The starting design is a nanobody against a cyclophilin-like domain-containing protein from Thalassospira marina.

Target: MGATVMKVSLLFDDDSVQFALPDNPTARDLLALVPFDVHITDFGQREAIGFLPRPLAVSGPLTKDLSIGDLAYFPKGPYLSVFHNDQRPIIPTSGAIIVGRAICGLKNLAFYDGVSATMMPAVISPKQPSNHRPFAEAV

Starting nanobody: EVQLVESGGGLVQAGGSLRLSCVASGIISPNSIIAWYRQPPGNERDWVATILRSVTAYADSVKGRFTVSRDNAKNTLYLQMNSLEPEDTATYYCWDQVGEIWGQGTLVTVSS

The two are predicted to dock like this:
């Protein structure tokens, strides 16, 4: 009996970005919230920002150690952010909670600003053993 | 180097309206996320509303009653509050994401 990997997909037009969700309370709250519509706004040509229909529970670890492909929740704002370009100069000092890691389609975000998308639950896959570093290179 | 100053708070009867202003003393990035929070007496700060460019988001408790807007030429964020209820009583703060700064707050008291 294997562990199940939680996933969500961000869908727009013919494109999508798929994320694997870590097992933390904030990521579980995101999964409980889907499906929802989100307006994708580009920030600095390095991250896509979207607002949630409500704030998420803040119980995961806060970190400033964010990389390309991370789906990050910033409790102040509040907002979700996906870094799709590693030229981000400054991470907010309060940090973020990593609620996902892009596993495919990340490059699609470079072409969208001001568009509506839908965050959807995705097909559940068996959970792979993980550590805190392997997702840095997923896309 | 940027300071935020809220104003427009005061005493208002239930069902009434107020418009809060948050004026910046320096340059605020036009792409910064700007938000309103409120702190009811004896409680923690609660999120109220957020704006990024023209996109807005609202807490469920204020949807349909409150409207956030931004006038970049005046470096000012507004919160229009309609149909006020006693539960809206709080000190209201604005917050700038890029600068990571809070204003000093403006008190709103809603009486029945």
């Amino acid at each position: 009996m294997g562990a199940t990997v939680m996933k969500v997909s961000l869908l727009f037009d013919d494109d999508s970005v798929q994320f694997a969700l870590p097992d933390n309370p904030t990521a579980r709250d995101l999964l409980a919230l889907v499906p929802f519509d989100v307006h994708i706004t580009d920030f600095g040509q390095r991250e896509a920002i979207g607002f949630l229909p409500r704030p998420l529970a803040v119980s995961g670890p806060l970190t400033k150690d964010l990389s390309i492909g991370d789906l990050a929740y910033f409790p102040k704002g509040p907002y979700l952010s996906v870094f799709h370009n590693d030229q981000r100069p400054i991470i907010p000092t309060s940090g973020a909670i990593i609620v996902g890691r892009a596993i495919c389609g990340l490059k699609n975000l470079a072409f969208y600003d001001g568009v509506s998308a839908t965050m959807m639950p995705a097909v559940i896959s068996p959970k792979q053993p993980s550590n805190h570093r392997p997702f840095a290179e997923a896309v | 180097e940027v300071q935020l100053v809220e104003s427009g708070g005061g005493l208002v009867q239930a069902g009434g309206s107020l418009r809060l202003s948050c004026v910046a003393s320096g340059i605020i990035s036009p792409n910064s996320i700007i938000a309103w929070y409120r702190q009811p007496p004896g409680n923690e700060r609660d999120w109220v509303a957020t704006i990024l460019r023209s996109v807005t988001a609202y807490a469920d408790s204020v949807k349909g009653r409150f409207t956030v807007s931004r006038d970049n030429a005046k470096n000012t964020l507004y919160l229009q509050m309609n149909s006020l209820e006693p539960e809206d009583t709080a000190t209201y703060y604005c917050w700038d994401q890029v600068g990571e700064i809070w204003g000093q707050g403006t008190l709103v008291t809603v009486s029945s």

Residues are numbered sequentially along each chain, not by an antibody scheme. All structures and binding effects here are computed, and none is measured.

The binder's CDR2 lies across target strand residues His39, Thr41, Ile49 and neighbouring Phe51, while CDR1 touches Phe43 and Tyr79. Binder Tyr37, Trp47 and Thr50 hydrogen-bond to the backbone of target Gly77, and CDR3 reaches target Lys76, Tyr79, Pro92 and Thr93. Each trial is compared with the template, the best design so far.

## Trial 1

Q: Binder Asn31 rests on target Phe43, Ala35 grazes Gly77, and Thr50 contacts Phe51 and hydrogen-bonds to Gly77. What does N31D+A35V+T50I do?

A: It underperforms badly in silico and yields no reliable pose. Isoleucine lacks threonine's hydroxyl, and added bulk may crowd the target's Gly77 loop, but no substitution is tested alone.

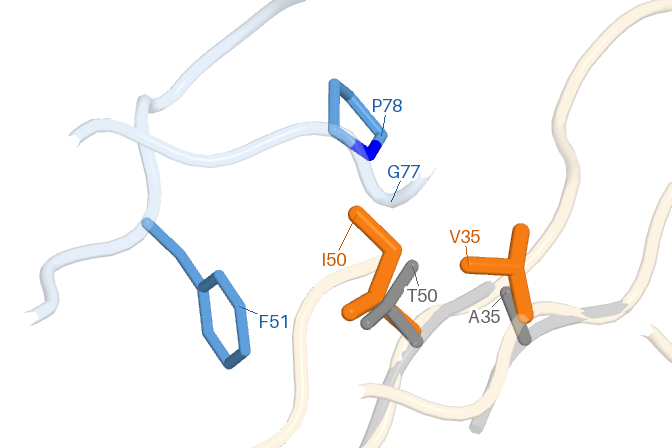
T50I and A35V overlaid on the template's pose near target Phe51, Gly77 and Pro78, with old side chains gray, new ones orange and target residues blue. Throughout, dashed lines are the polar contacts of just the one model drawn; the text counts only contacts that most of the models share.

## Trial 2

Q: Binder Arg53 touches target Thr41, hydrogen-bonds to the Asp42 backbone and forms a salt bridge with Asp113. How does R53Y fare?

A: The variant is expected to be a weaker binder, and its placement is uncertain. Neutral tyrosine cannot keep the salt bridge, and arginine's contacts may matter in this template.

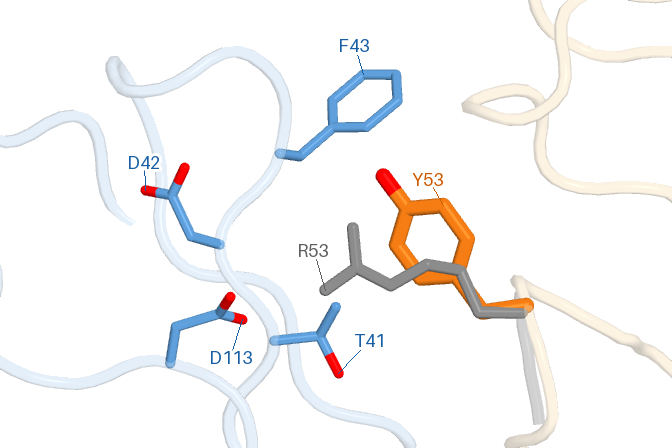
R53Y beside target Thr41, Asp42, Phe43 and Asp113.

## Trial 3

Q: Binder Glu100 lies against target Pro92 and Thr93, hydrogen-bonding to the latter. What follows from E100D?

A: This is predicted to be highly advantageous and enters the template. Asp100 retains a hydrogen bond to Thr93 and gains a salt bridge with target Lys76, although binder Ile33 leaves Phe51. The shorter side chain probably positions its negative charge better for the lysine.

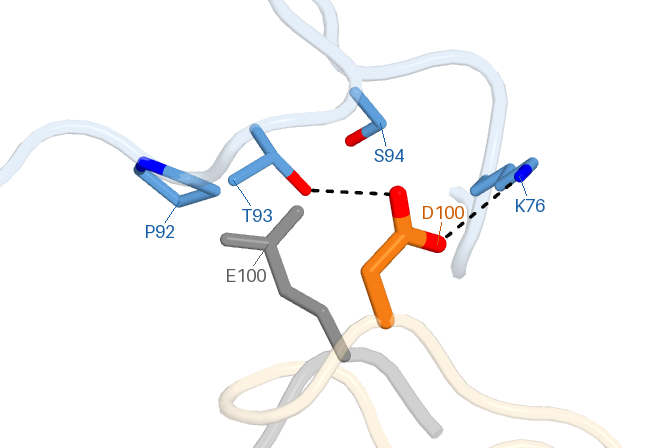
E100D among target Lys76, Pro92, Thr93 and Ser94.

## Trial 4

Q: Binder Asn31 touches target Phe43, Leu52 sits on Thr41, Ile49 and Phe51, and Trp95 covers Lys76 and Gly77; Tyr58 has no steady partner. What about N31T+L52F+Y58N+W95N?

A: The set is expected to hurt greatly, and no dependable pose emerges. Losing tryptophan's broad surface or crowding the leucine site could be responsible, but the effects cannot be separated.

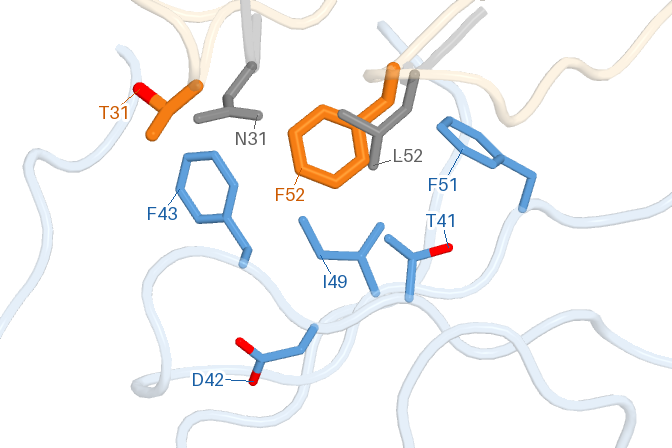
L52F and N31T near target Thr41, Phe43, Ile49 and Phe51.

## Trial 5

Q: Binder Ile33 contacts target Ile49 and Tyr79, Gln97 hydrogen-bonds to Tyr79, and Asp100 bonds with Lys76 and Thr93. How does I33V+Q97K+D100T compare?

A: A much weaker binder is expected. Lys97 keeps the Tyr79 bond and adds a salt bridge to target Glu47, contact with Phe43 and a hydrogen bond to the Ile90 backbone. However, Val33 loses Ile49, binder Asn31 slips from Phe43, and Thr100 merely rests on Pro92 and Thr93. Losing the Lys76 salt bridge is a plausible contributor.

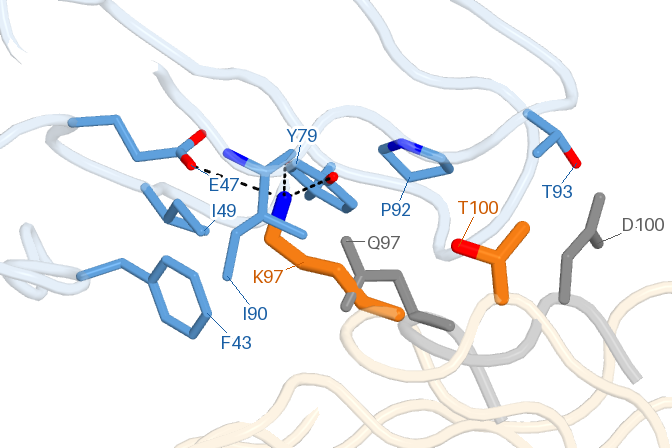
Q97K and D100T with target Glu47, Tyr79, Ile90, Pro92 and Thr93.

## Trial 6

Q: Binder Ala57 sits against target Phe51. What is the effect of A57S?

A: It outperforms the template in silico and is carried forward. Ser57 remains small and still touches Phe51. Its hydroxyl makes no new bond to the target, so the contacts leave the gain unexplained.

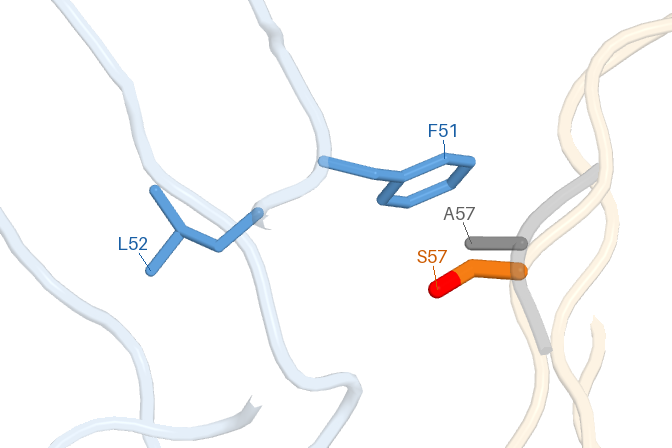
A57S next to target Phe51 and Leu52.

## Trial 7

Q: Binder Thr50 contacts target Phe51 and Gly77, Arg53 now holds only its Asp113 salt bridge, and Trp95 covers Lys76 and Gly77. What does T50K+R53Y+W95F do?

A: The combination is predicted to be severely damaging, with no trustworthy pose. A long, charged lysine may fit poorly in threonine's place, and phenylalanine offers less surface than tryptophan, though neither effect is isolated.

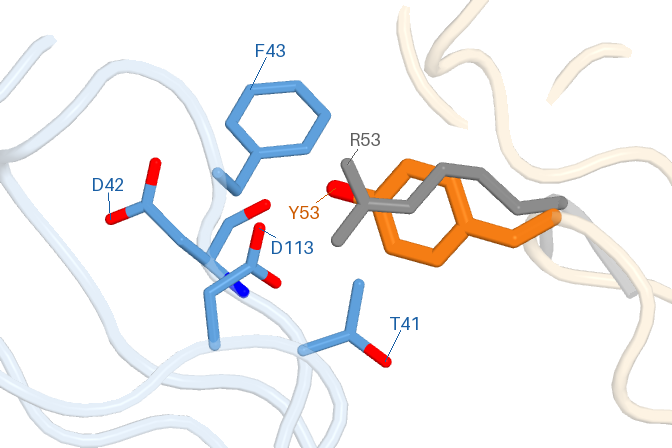
R53Y overlaid on the template's pose near target Thr41, Asp42, Phe43 and Asp113.

## Trial 8

Q: Binder Asn31 and Thr56 brush target Phe43 and Phe51 respectively, Thr50 bonds to Gly77, and Arg53 pairs with Asp113. How does N31R+T50R+R53S+T56A fare?

A: In silico it underperforms by a wide margin and cannot be placed reliably. Isoleucine, lysine and arginine at binder position 50 have all accompanied large losses. This suggests a need for a small polar residue, although other substitutions were always present.

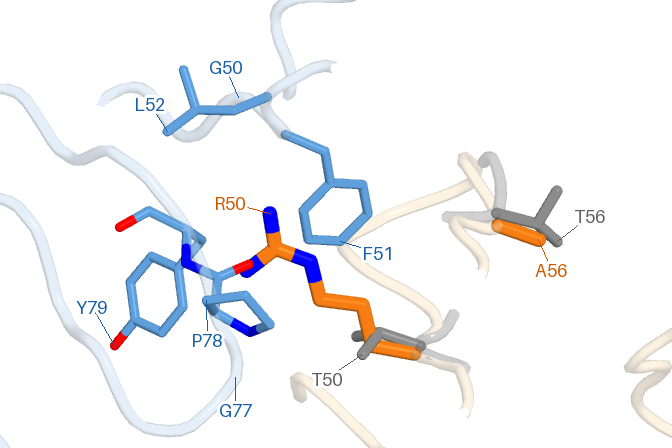
T50R and T56A overlaid on the template's pose near target Phe51, Gly77, Pro78 and Tyr79.

## Trial 9

Q: Binder Arg53 pairs with target Asp113. What does R53Y alone do in the present template?

A: It is predicted to be tolerated, with little change, and the template stays. Tyr53 trades the salt bridge for contact with target Thr41. Binder Leu52 and Gln97 gain Phe43 as Val98 loses it, and Trp95 reaches Pro92. Arginine has fewer contacts to give up than in trial 2, which may explain the different outcome.

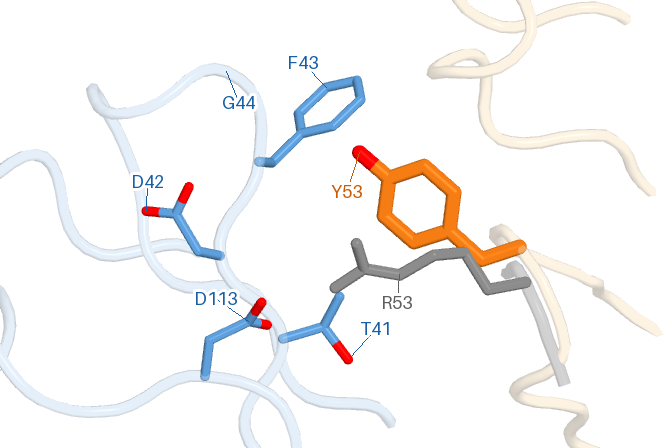
R53Y with target Thr41, Phe43, Gly44 and Asp113.

## Trial 10

Q: Binder Trp95 lies over target Lys76 and Gly77. What follows from W95Q?

A: This substitution is expected to hurt substantially. Gln95 hardly reaches Lys76. Binder Tyr37 and Gln97 shift their hydrogen bonds along the target's Lys76–Gly77 backbone, with Gln97 abandoning Tyr79, and Ile33 loses Ile49. The broad indole ring probably supports this loop, consistent with the losses in sets containing asparagine or phenylalanine here.

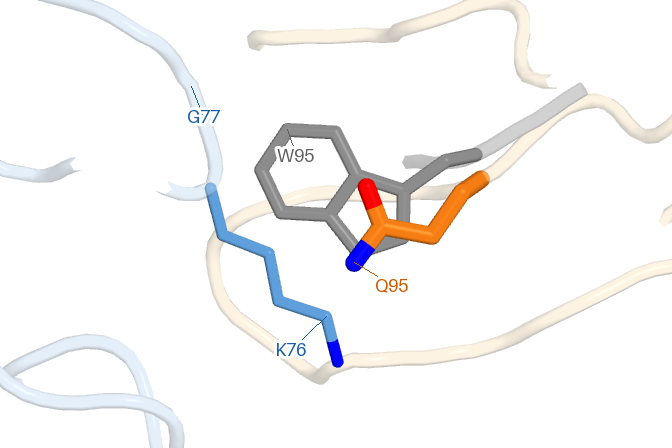
W95Q beside target Lys76 and Gly77.

## Trial 11

Q: Binder Ser29 has no steady contact, Asn31 grazes target Phe43, Gln97 bonds to Tyr79, and Val98 touches Phe43. What about S29I+N31D+Q97D+V98L?

A: The result is expected to be a stronger binder and becomes the template. Asp97 keeps the Tyr79 bond and adds Pro92. Leu98 settles on target Ile90 and Pro92, with its backbone hydrogen-bonding to Thr93. Ile29 and Asp31 add no contacts.

Elsewhere, binder Leu52 gains Phe43, Tyr37 switches from the Gly77 backbone to that of Lys76, Ile33 loses Ile49, and Asp100 touches Thr93 without its hydrogen bond. A closer CDR3 fit may explain the gain, but credit belongs to the set.

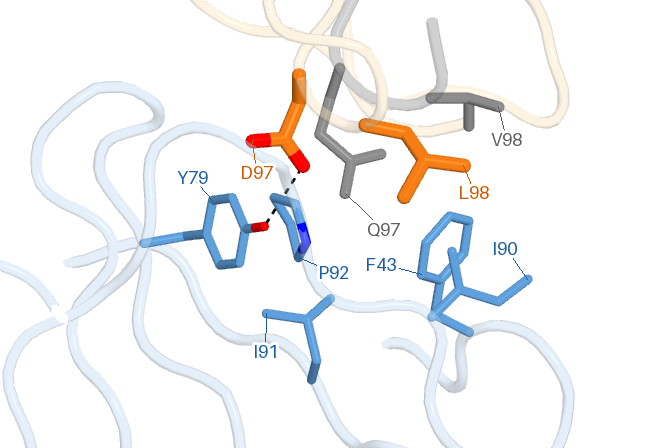
Q97D and V98L among target Phe43, Tyr79, Ile90 and Pro92.

## Trial 12

Q: Binder Pro30 and Ile34 have no steady target contacts, while Arg53 pairs with target Asp113. How does P30R+I34L+R53Y compare?

A: Together they are expected to help, and all enter the template. Tyr53 lies on target Thr41 and Phe43, and binder Ile33 also reaches Phe43. Arg30 and Leu34 make no lasting contact but might reshape CDR1. Because R53Y alone brought no gain in earlier templates, its value may depend on its neighbours.

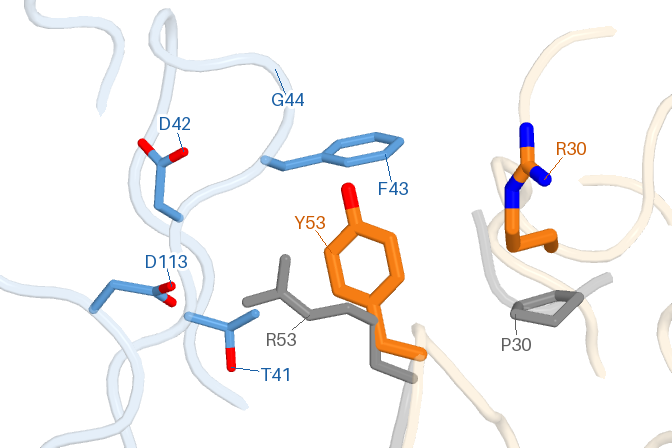
R53Y and P30R near target Thr41, Phe43 and Asp113.

## Trial 13

Q: Binder Asp97 hydrogen-bonds to target Tyr79 and touches Pro92. What is the effect of D97P?

A: Heavy damage is predicted. Pro97 loses Tyr79 and only skims Pro92. Binder Leu98 loses a backbone bond to Thr93, Trp95 leaves Gly77, and Tyr53 leaves Phe43, despite some new contacts elsewhere. Proline has no polar side chain for Tyr79, and its rigid ring may distort CDR3.

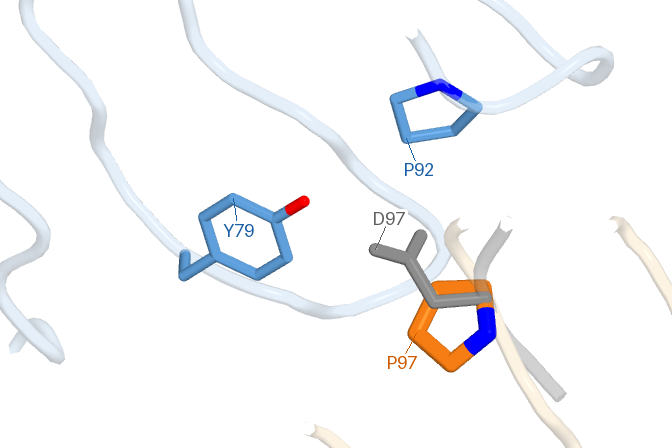
D97P beside target Tyr79 and Pro92.

## Trial 14

Q: Binder Gly99 makes slight contact with target Thr93. What does G99L do?

A: The change is predicted to be tolerated without benefit, so glycine stays. Leu99 also just brushes Thr93, suggesting that its side chain finds little to engage.

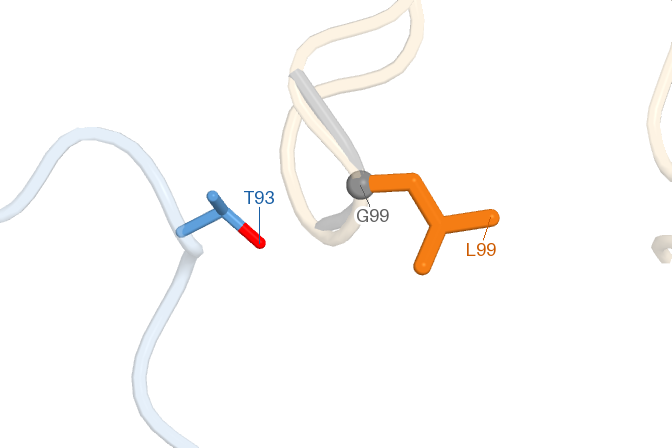
G99L next to target Thr93.

## Trial 15

Q: Binder Ala35 grazes target Gly77, Leu52 and Tyr53 share Thr41 and Phe43, Leu52 also meets Ile49 and Phe51, and Val55 touches His39 and Phe51. How does A35W+L52F+Y53F+V55L fare?

A: It underperforms sharply in silico, with no convincing pose, and is not kept. Most of these substitutions add bulk, so crowding is plausible, though no single one can be blamed.

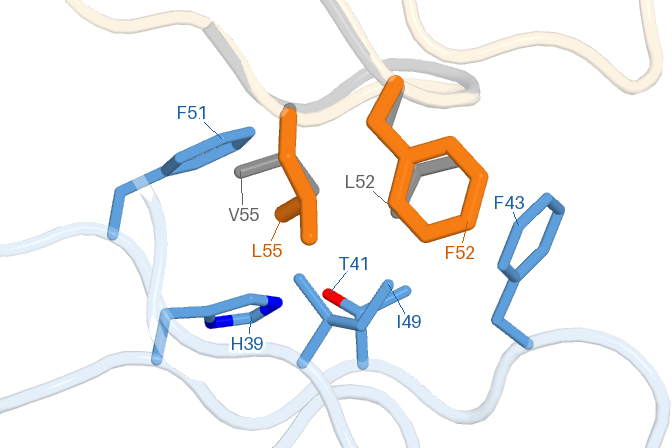
L52F and V55L overlaid on the template's pose near target His39, Thr41, Phe43, Ile49 and Phe51.

## What the target wants

The best design comes from trial 12 and carries S29I+P30R+N31D+I34L+R53Y+A57S+Q97D+V98L+E100D. It far outperforms the starting design in silico, with a confidently modelled interface.

Final nanobody: EVQLVESGGGLVQAGGSLRLSCVASGIIIRDSILAWYRQPPGNERDWVATILYSVTSYADSVKGRFTVSRDNAKNTLYLQMNSLEPEDTATYYCWDDLGDIWGQGTLVTVSS

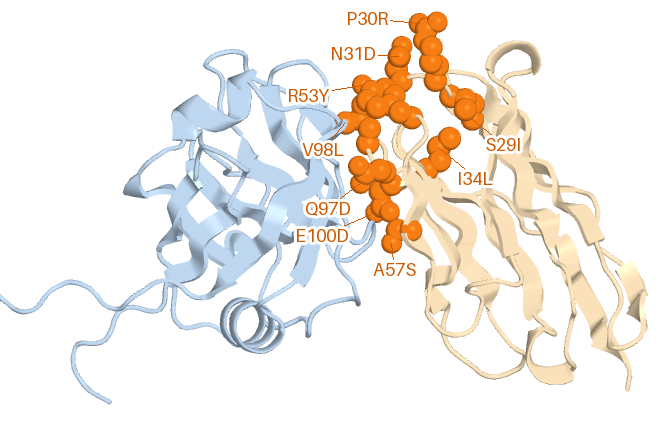
The final complex, with the target pale blue, the binder pale orange and side chains that differ from the start as orange spheres.

The predictions favor enclosing the target's Lys76–Gly77 loop, with a broad aromatic at binder position 95 and a short acid at 100 to pair with Lys76. Binder Tyr37, Trp47 and Thr50 supply hydrogen bonds to the loop's backbone, and Trp102 rests on Lys76. Position 97 appears to need a hydrogen-bonding partner for target Tyr79, while binder Leu98 suits the Ile90–Thr93 stretch.

Across target His39, Thr41, Phe43, Ile49 and Phe51, the favored designs keep moderately sized hydrophobic residues at binder positions 33, 52 and 55, and a small serine at 57. Tyrosine at 53 fits only in some settings.

The predictions argue most directly against glutamine at binder position 95 and proline at 97. Less certainly, because these substitutions came in groups, they discourage removing the charge at 100, replacing Thr50, or enlarging positions 35 and 52.